Self-Test: A Minibinder for an SKP1-like Protein

The target is an SKP1-like protein from finger millet (Eleusine coracana subsp. coracana). Proteins of this family link F-box proteins to the rest of a ubiquitin ligase.

Target sequence: MAAAEESGVGGNNGAARMVTLISSDNARFEVDEAAASLLPTVHRVMIEGGGGDGIPLPEVDAVTLSKVLEYCIKHAPGDGGAAAVDRRELEVFDMEFVNIDQSMLCSLANAAYHLDVKGLVEITCQKVADMMTGKSPEQLRRIFCLPDPTPEEQAELDLVRQQNSWAFE

The binder is a minibinder of 84 residues.

Starting design: RSFVRLMEFFELWDLVQNPDSDPDDDDYIEMLERAVEEIEPDADDEDEDAEQKRLPQFLIKPMKPAVKQLAEEFRRRRDDDDDD

Here is the predicted structure of the unmutated complex.
Amino acid sequence: MAAAEESGVGGNNGAARMVTLISSDNARFEVDEAAASLLPTVHRVMIEGGGGDGIPLPEVDAVTLSKVLEYCIKHAPGDGGAAAVDRRELEVFDMEFVNIDQSMLCSLANAAYHLDVKGLVEITCQKVADMMTGKSPEQLRRIFCLPDPTPEEQAELDLVRQQNSWAFE
Amino acid sequence: RSFVRLMEFFELWDLVQNPDSDPDDDDYIEMLERAVEEIEPDADDEDEDAEQKRLPQFLIKPMKPAVKQLAEEFRRRRDDDDDD
Repeated sequence: MAAAEESGVGGNNGAARMVTLISSDNARFEVDEAAASLLPTVHRVMIEGGGGDGIPLPEVDAVTLSKVLEYCIKHAPGDGGAAAVDRRELEVFDMEFVNIDQSMLCSLANAAYHLDVKGLVEITCQKVADMMTGKSPEQLRRIFCLPDPTPEEQAELDLVRQQNSWAFE
Repeated sequence: RSFVRLMEFFELWDLVQNPDSDPDDDDYIEMLERAVEEIEPDADDEDEDAEQKRLPQFLIKPMKPAVKQLAEEFRRRRDDDDDD
């Protein structure tokens, strides 16, 4: 009966496949396939049979990756529809999820873009767009985590403003 | 370069969103839409002088929907003034 033993090990109920993600600072995160399906690049590697040693994500540090995975787990297709998360509950989650400081929001948006997490890109982009309303140029620089202009950049800006001032009058 | 164009966009943004600005001047919206287009990087990435550092797409992506929303509001205000 030796041939049947290997087949019998499948009693693990077809549990979700797991993949390890490795952040830029070498933290390891395990995610199941449901959450990974929201990460197209990761999911593609899983489908192609890769990722046994972990999938490196060199553009995303551990803090940001943890946030991305929190989103993916919350939004992942669950077991059923019966206890399915209400759309309103997801909307409240998303609203609070992006209610974070600007540095973290920028990091999260960047990671969402690199990892092609479409829903996360959408909510982070919408949050940034909402924050732009009523903002001065200095405030916008802070929202985008941009440094102050160098003297050379400021001189170039002054030249551009001089060229445009007659056009705006 | 990209940084300067981004700052130029921010100044246009401030001008256009001001409700006291002239809503009849379509040129501001067109300049803003063009400015967003000029900021977007093409798929060039190896030419990294410090000033050639392209802005990441995550910075540019929110600008397009924000400009679209502002342009729709701007044009809607103009339609309200036309003839009612």

In the starting model, the binder's helix 1 and helix 4 do most of the work. On helix 1, F10 sits among the target's P137, L140, R141, F144 and L146, W13 packs on M132 and L140, and Q17 hydrogen-bonds to the backbone of G134 and K135. On helix 4, F58 packs on C106, A109, N110 and Y113, and P62 on C125 and V128. Helix 2 adds Y28 and M31 against F168. Every structure and every binding effect below is a computed estimate, not yet tested in the laboratory. Each trial alters the current lead, the best design so far.

Trial 1. Problem: R54 lies in a binder loop and has no steady contact with the target. Would you keep the R54V variant or drop it? Solution: Keep it; binding is predicted to improve, and R54V becomes the current lead. V54 touches nothing either. Elsewhere, E8 gains L157 but sits near the like-charged E156, E11 gains P137, F3 loses P149, and V4 loses E156 and L157. These mixed shifts don't explain the gain.

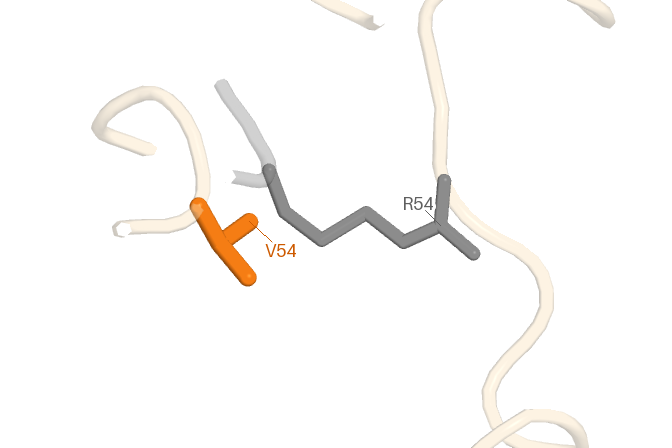
R54V, with the old side chain in gray and the new one in orange, the old binder laid onto the new pose; target residues would be blue, but none is close enough to be drawn. The close-ups each come from a single predicted structure, whose polar contacts are dashed; the description keeps to bonds found in a majority of the models.

Trial 2. Problem: L55, also in the loop, has no steady contact with the target. Is L55H tolerated without loss of affinity? Solution: No, a large loss of affinity is predicted, and the current lead stays. The model finds no binding arrangement it can trust, so H55 has no contacts to read. As L55 touched nothing, the contacts leave the result unexplained.

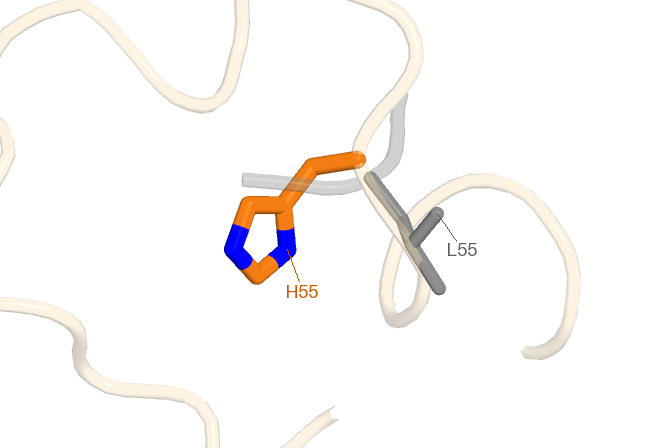
L55H, the variant laid onto the earlier design's pose, with no target residue close enough to be drawn.

Trial 3. Problem: F58 on helix 4 packs on the target's C106, A109 and N110. Does F58L reduce how well the binder holds onto the target? Solution: Yes, the predicted hold is greatly reduced, and the mutation is dropped. No reliable placement emerges for L58. Leucine is greasy too, but smaller and without a ring, so it probably fills this site less well.

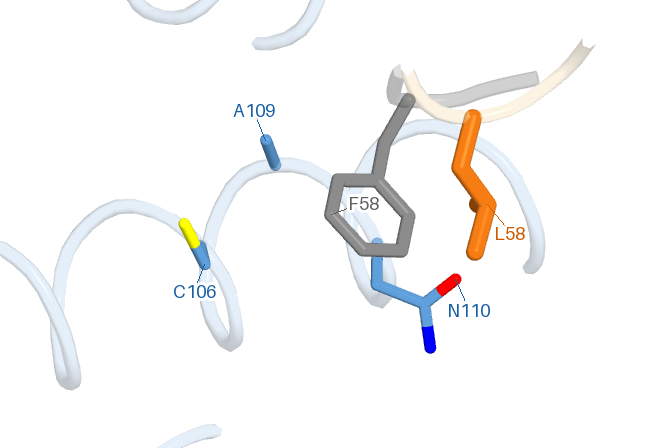
F58L, the variant laid onto the earlier design's pose, with target residues C106, A109 and N110.

Trial 4. Problem: On helix 1, E11 packs on P137 and L157 and forms a salt bridge with R161; on helix 2, Y28 packs on A167. Briefly: E11S + Y28I and binding? Solution: Impairs it, by a wide margin in the prediction, so the current lead stays. The modelled complex loses its definition, and neither new residue has a dependable contact. Serine has no charge to offer R161, and isoleucine has no ring; either change may be to blame, and the trial can't separate them.

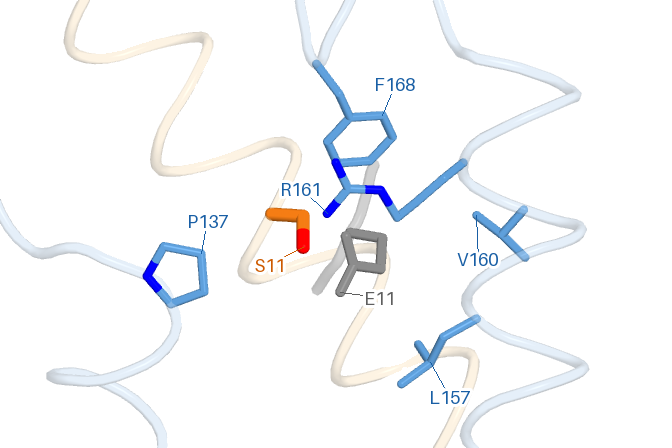
E11S, with target residues P137, L157, V160, R161 and F168.

Trial 5. Problem: F3, near the start of the binder, packs on L146, P147 and E153. A colleague thinks the F3L variant binds the target more poorly than the current lead. Is that true? Solution: Yes, your colleague is right as far as the model goes, and the predicted drop is large. F3L is not carried forward. L3 can't be placed with any confidence. The likely reason is the loss of a broad aromatic ring beside L146 and P147.

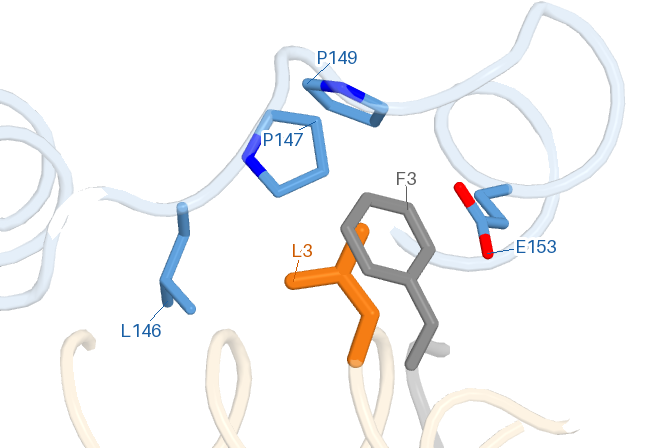
F3L, with target residues L146, P147, P149 and E153.

Trial 6. Problem: D27 on helix 2 has no steady contact with the target. Would you keep the D27R variant or drop it? Solution: Keep it; the model expects better binding, and D27R joins the current lead. R27 now packs on W166, while L15 trades N164 for A167. Arginine is long and positively charged, which suits an aromatic neighbour such as tryptophan, and this probably helps.

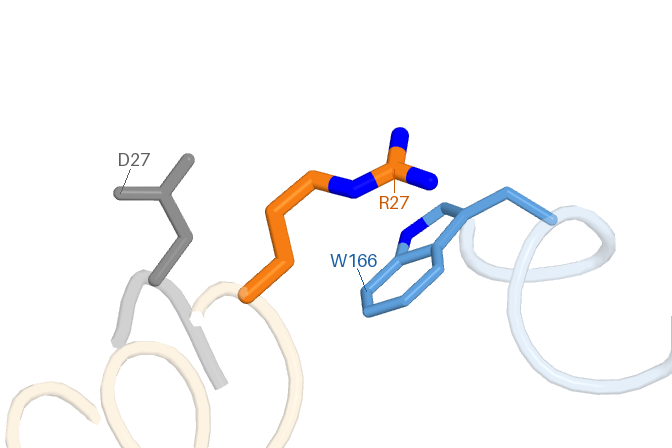
D27R, with target residue W166.

Trial 7. Problem: F9 on helix 1 makes only a light contact with M132. Is F9E tolerated without loss of affinity? Solution: No, affinity is predicted to fall sharply, and the current lead is unchanged. The model offers no settled pose for E9. A negative charge is probably a poor replacement for a greasy ring near M132, though so light a contact hardly accounts for the full loss.

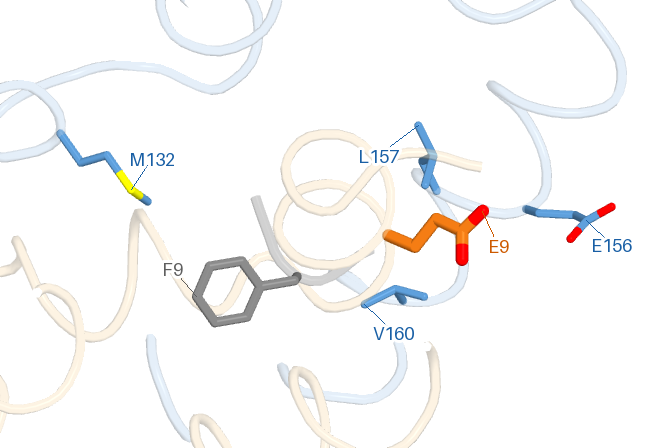
F9E, the variant laid onto the earlier design's pose, with target residues M132, E156, L157 and V160.

Trial 8. Problem: On helix 1, W13 packs on M132 and its side chain hydrogen-bonds to that residue's backbone. Q17 packs on G134, and its side chain hydrogen-bonds to the backbone of G134 and K135. Does W13Y + Q17E weaken the binder's hold on the target? Solution: Yes, the predicted hold is weaker, and the pair is dropped. Y13 still packs on M132 but loses the hydrogen bond; E17 packs on T133 and keeps only the bond to G134. A new salt bridge from R1 to E153 and a contact from F3 to L146 don't make up for it. The lost hydrogen bonds are a plausible cause, but the two mutations can't be told apart.

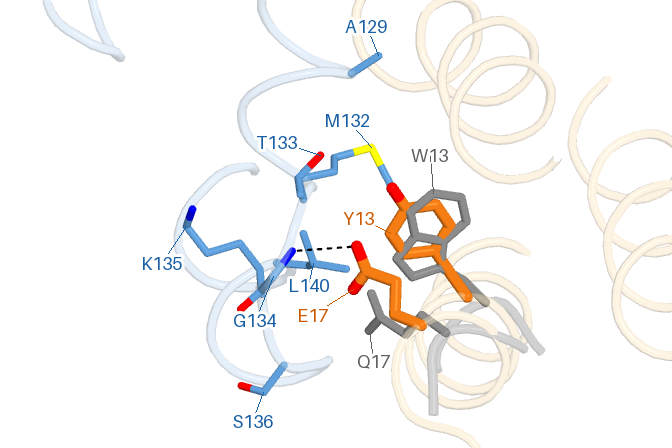
W13Y and Q17E, with target residues A129, M132, T133, G134, K135, S136 and L140.

Trial 9. Problem: L15 on helix 1 packs on A167 and F168. Briefly: L15M and binding? Solution: No real effect is predicted, so the current lead stays. M15 keeps both contacts and adds N164. Leucine and methionine are both greasy and similar in size, which probably explains the tie.

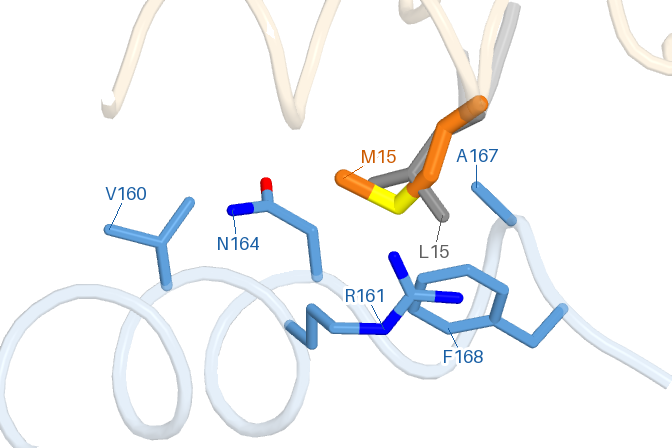
L15M, with target residues V160, R161, N164, A167 and F168.

Trial 10. Problem: V4 on helix 1 packs on E153. Is it true, as a colleague suspects, that the V4L variant binds more poorly than the current lead? Solution: No, predicted binding is comparable, and V4 is kept. L4 touches E153, E156 and L157, and L59 gains L146. The swap is one greasy side chain for a slightly larger one, and the extra reach appears to add little.

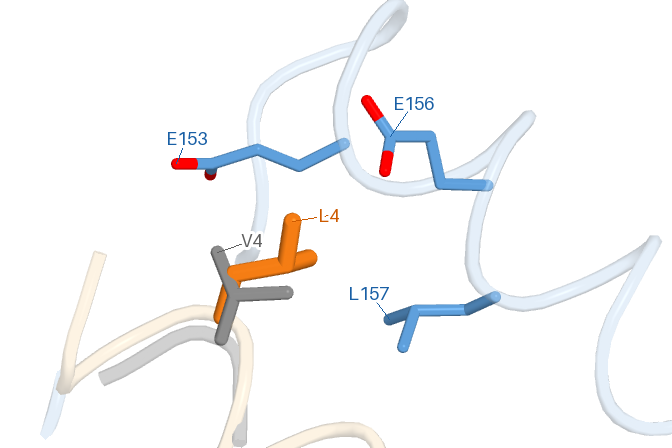
V4L, with target residues E153, E156 and L157.

Trial 11. Problem: Q57, at the start of helix 4, packs on Y113. Would you keep the Q57Y variant or drop it? Solution: Drop it; binding is predicted to suffer. Y57 still packs on Y113, and F58 gains Y113 while Q17 gains T133. But F58 loses C106, and K61 loses Y113. The bulkier ring may be disturbing its neighbours.

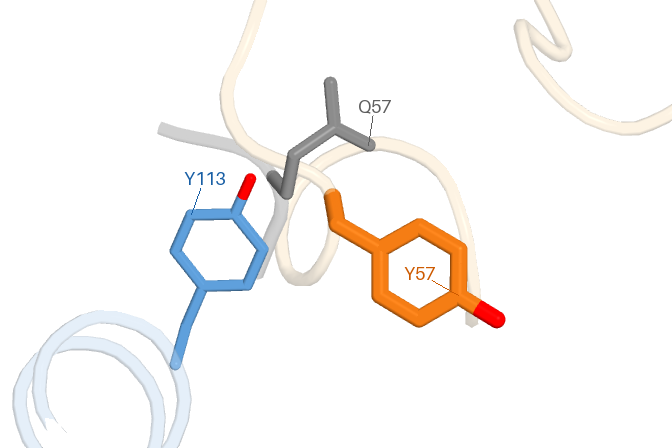
Q57Y, with target residue Y113.

Trial 12. Problem: M7 on helix 1 packs on R141 and L157. Is M7Y tolerated without loss of affinity? Solution: Yes, and affinity is even predicted to improve, so M7Y joins the current lead. Y7 packs on R141, L146, P149 and L157, and its side chain hydrogen-bonds to the backbone of P147. F3 gains L146 but loses E153. Tyrosine offers both a ring for packing and a polar group for the hydrogen bond, which likely suits this mixed surface.

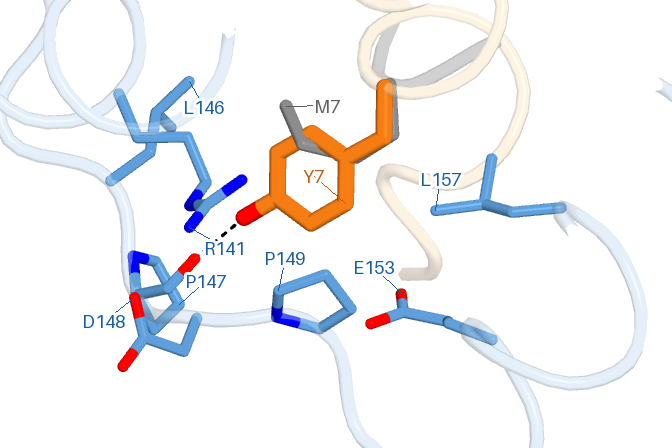
M7Y, with target residues R141, L146, P147, D148, P149, E153 and L157.

Trial 13. Problem: S2, in the loop before helix 1, hydrogen-bonds to E153, and F58 packs on C106, A109 and N110. Does S2Y + F58K reduce how well the binder holds onto the target? Solution: Yes, the model predicts a much weaker hold, and the current lead stays. Neither Y2 nor K58 ends up in a position the model can vouch for. Lysine puts a charge where a greasy ring had packed, a likely problem given how F58L fared, but the share owed to S2Y is unknown.

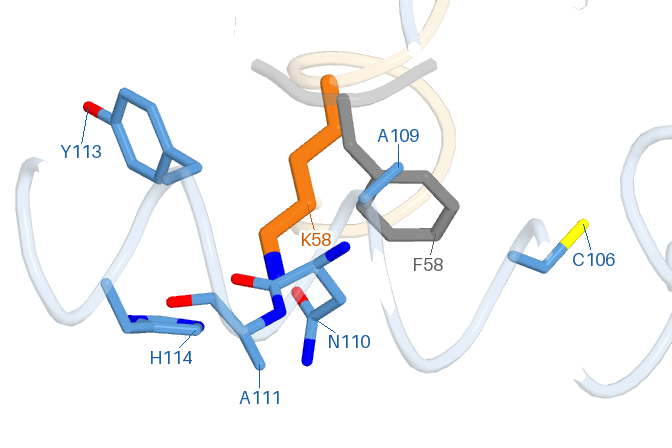
F58K, the variant laid onto the earlier design's pose, with target residues C106, A109, N110, A111, Y113 and H114.

Trial 14. Problem: L15 still packs on A167 and F168, now in a lead that carries Y7. Briefly: L15M and binding? Solution: No effect to speak of in the prediction, and L15 stays. M15 again adds N164. Elsewhere E11 gains L157, D14 gains a salt bridge with R161, and F58 gains F144, while F9 loses M132 and W13 loses L140. The close likeness of the two side chains remains the simplest explanation.

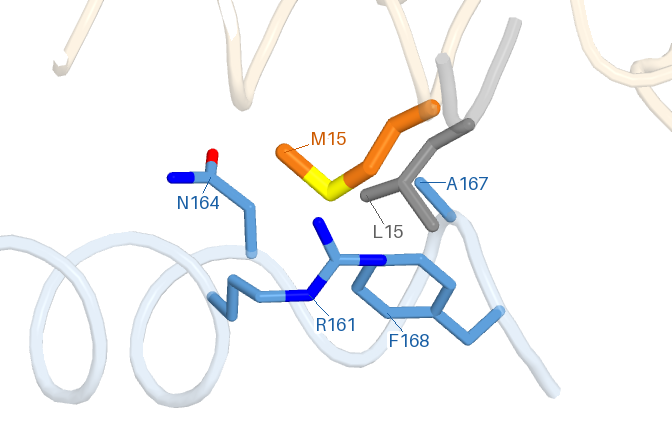
L15M in the lead carrying Y7, with target residues R161, N164, A167 and F168.

Trial 15. Problem: D24 and L55 both lie in loops, and neither has a steady contact with the target. A colleague believes the D24A + L55H variant binds more poorly than the current lead. Do you agree? Solution: No, it is predicted to bind more strongly, and both mutations are carried forward. A24 touches nothing. H55 packs on Y113 and H114, and its backbone hydrogen-bonds to N110. F58 gains Y113 and F144, while F9 loses M132. Histidine's ring probably suits its aromatic neighbours. L55H alone did badly on an earlier lead, so D24A or the mutations added since may matter, and the gain can't be assigned to either change.

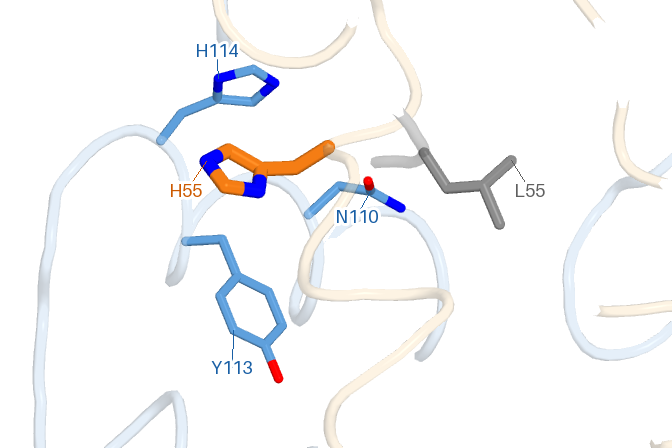
L55H, the old binder laid onto the new pose, with target residues N110, Y113 and H114.

Trial 16. Problem: P62 on helix 4 packs on C125, V128, A129 and F144. Would you keep the P62S variant or drop it? Solution: Drop it; the model expects weaker binding. S62 holds on to C125 and V128 but loses A129 and F144. Q57 gains a hydrogen bond to Y113, and H55 loses H114. Serine is small and polar, so it probably covers this greasy patch less well.

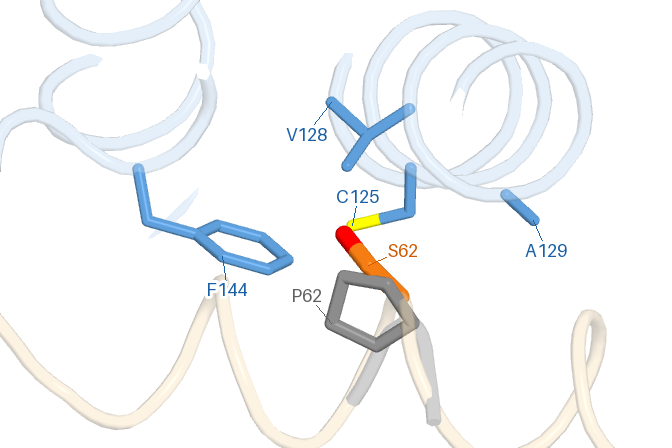
P62S, with target residues C125, V128, A129 and F144.

Trial 17. Problem: Q57 now packs on Y113, and its backbone hydrogen-bonds to that residue. Is Q57Y tolerated without loss of affinity in this lead? Solution: No, a large loss is predicted, and Q57 stays. Y57 has no steady contact. H55 loses its packing on Y113 and its backbone hydrogen bond to N110, and L6 loses L146; S2 gains a hydrogen bond to E153. As before, the tyrosine is probably too bulky for this spot.

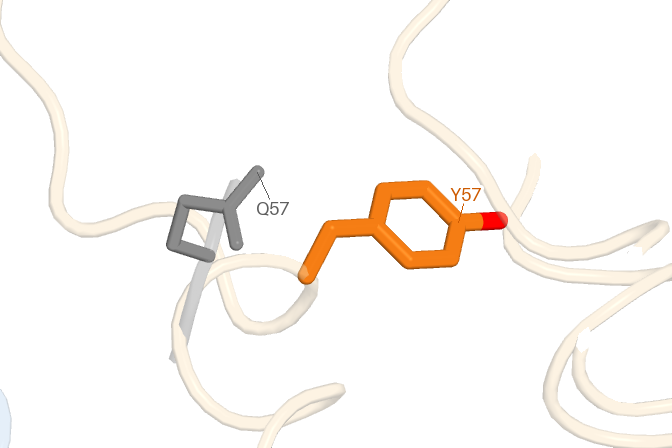
Q57Y in the lead carrying H55, the old binder laid onto the new pose, with no target residue close enough to be drawn.

Trial 18. Problem: L15 packs on A167 and F168 in the lead that carries H55. Does L15M loosen the binder's hold on the target? Solution: No, the predicted hold is essentially unaffected, and L15 is kept. M15 packs on N164 and F168 but not A167, and Q69 loses a hydrogen bond to D130. One greasy side chain again appears to stand in for another.

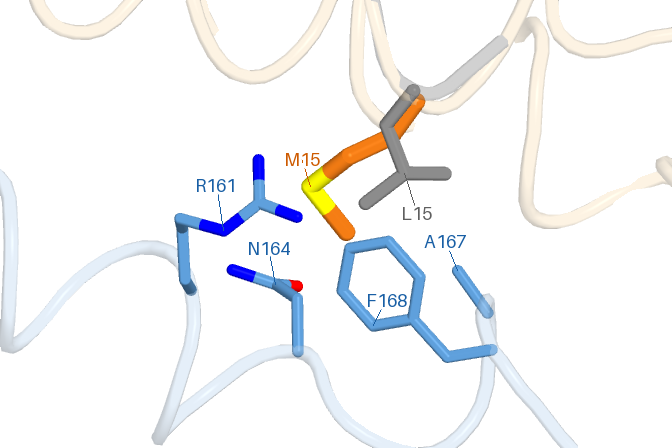
L15M in the lead carrying H55, with target residues R161, N164, A167 and F168.

The overall best is the lead from trial 15, which carries R54V, D27R, M7Y, D24A and L55H. It is predicted to bind far better than the starting design.

Final design: RSFVRLYEFFELWDLVQNPDSDPADDRYIEMLERAVEEIEPDADDEDEDAEQKVHPQFLIKPMKPAVKQLAEEFRRRRDDDDDD

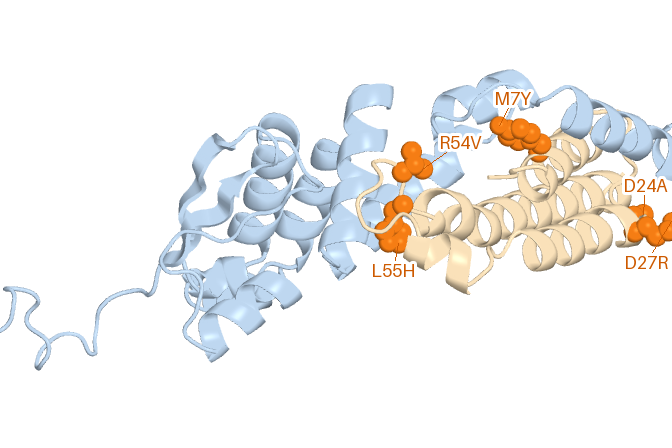
The whole final complex, with the target in pale blue, the binder in pale orange, and the side chains that differ from the start as orange spheres.

What does this target want from a binder? The predictions favor aromatic side chains at two places. F3 belongs beside L146 and P147, and F58 over C106, A109 and N110; leucine fails at both. Position 7 favors tyrosine, which packs around R141, L146, P149 and L157 and bonds to the backbone of P147. Position 62 favors proline over serine against C125, V128, A129 and F144.

Position 27 favors a long, positive arginine against W166. Position 57 favors glutamine, since tyrosine loses ground in both leads tried. Positions 4 and 15 need something greasy but aren't fussy about which: valine or leucine at 4, leucine or methionine at 15.

Some lessons carry doubt. W13 with Q17, and E11 with Y28, were changed only in pairs, so keeping all four is the cautious reading. H55 looks useful beside Y113 and H114, but only in the company of A24 and the later lead. V54 helps without any contact to show why. F10 makes wide greasy contacts but was never varied.

What should be avoided? The predictions warn against a negative charge at position 9 and, less certainly, a positive one at 58. They also disfavor extra bulk at 57 and a small polar residue at 62.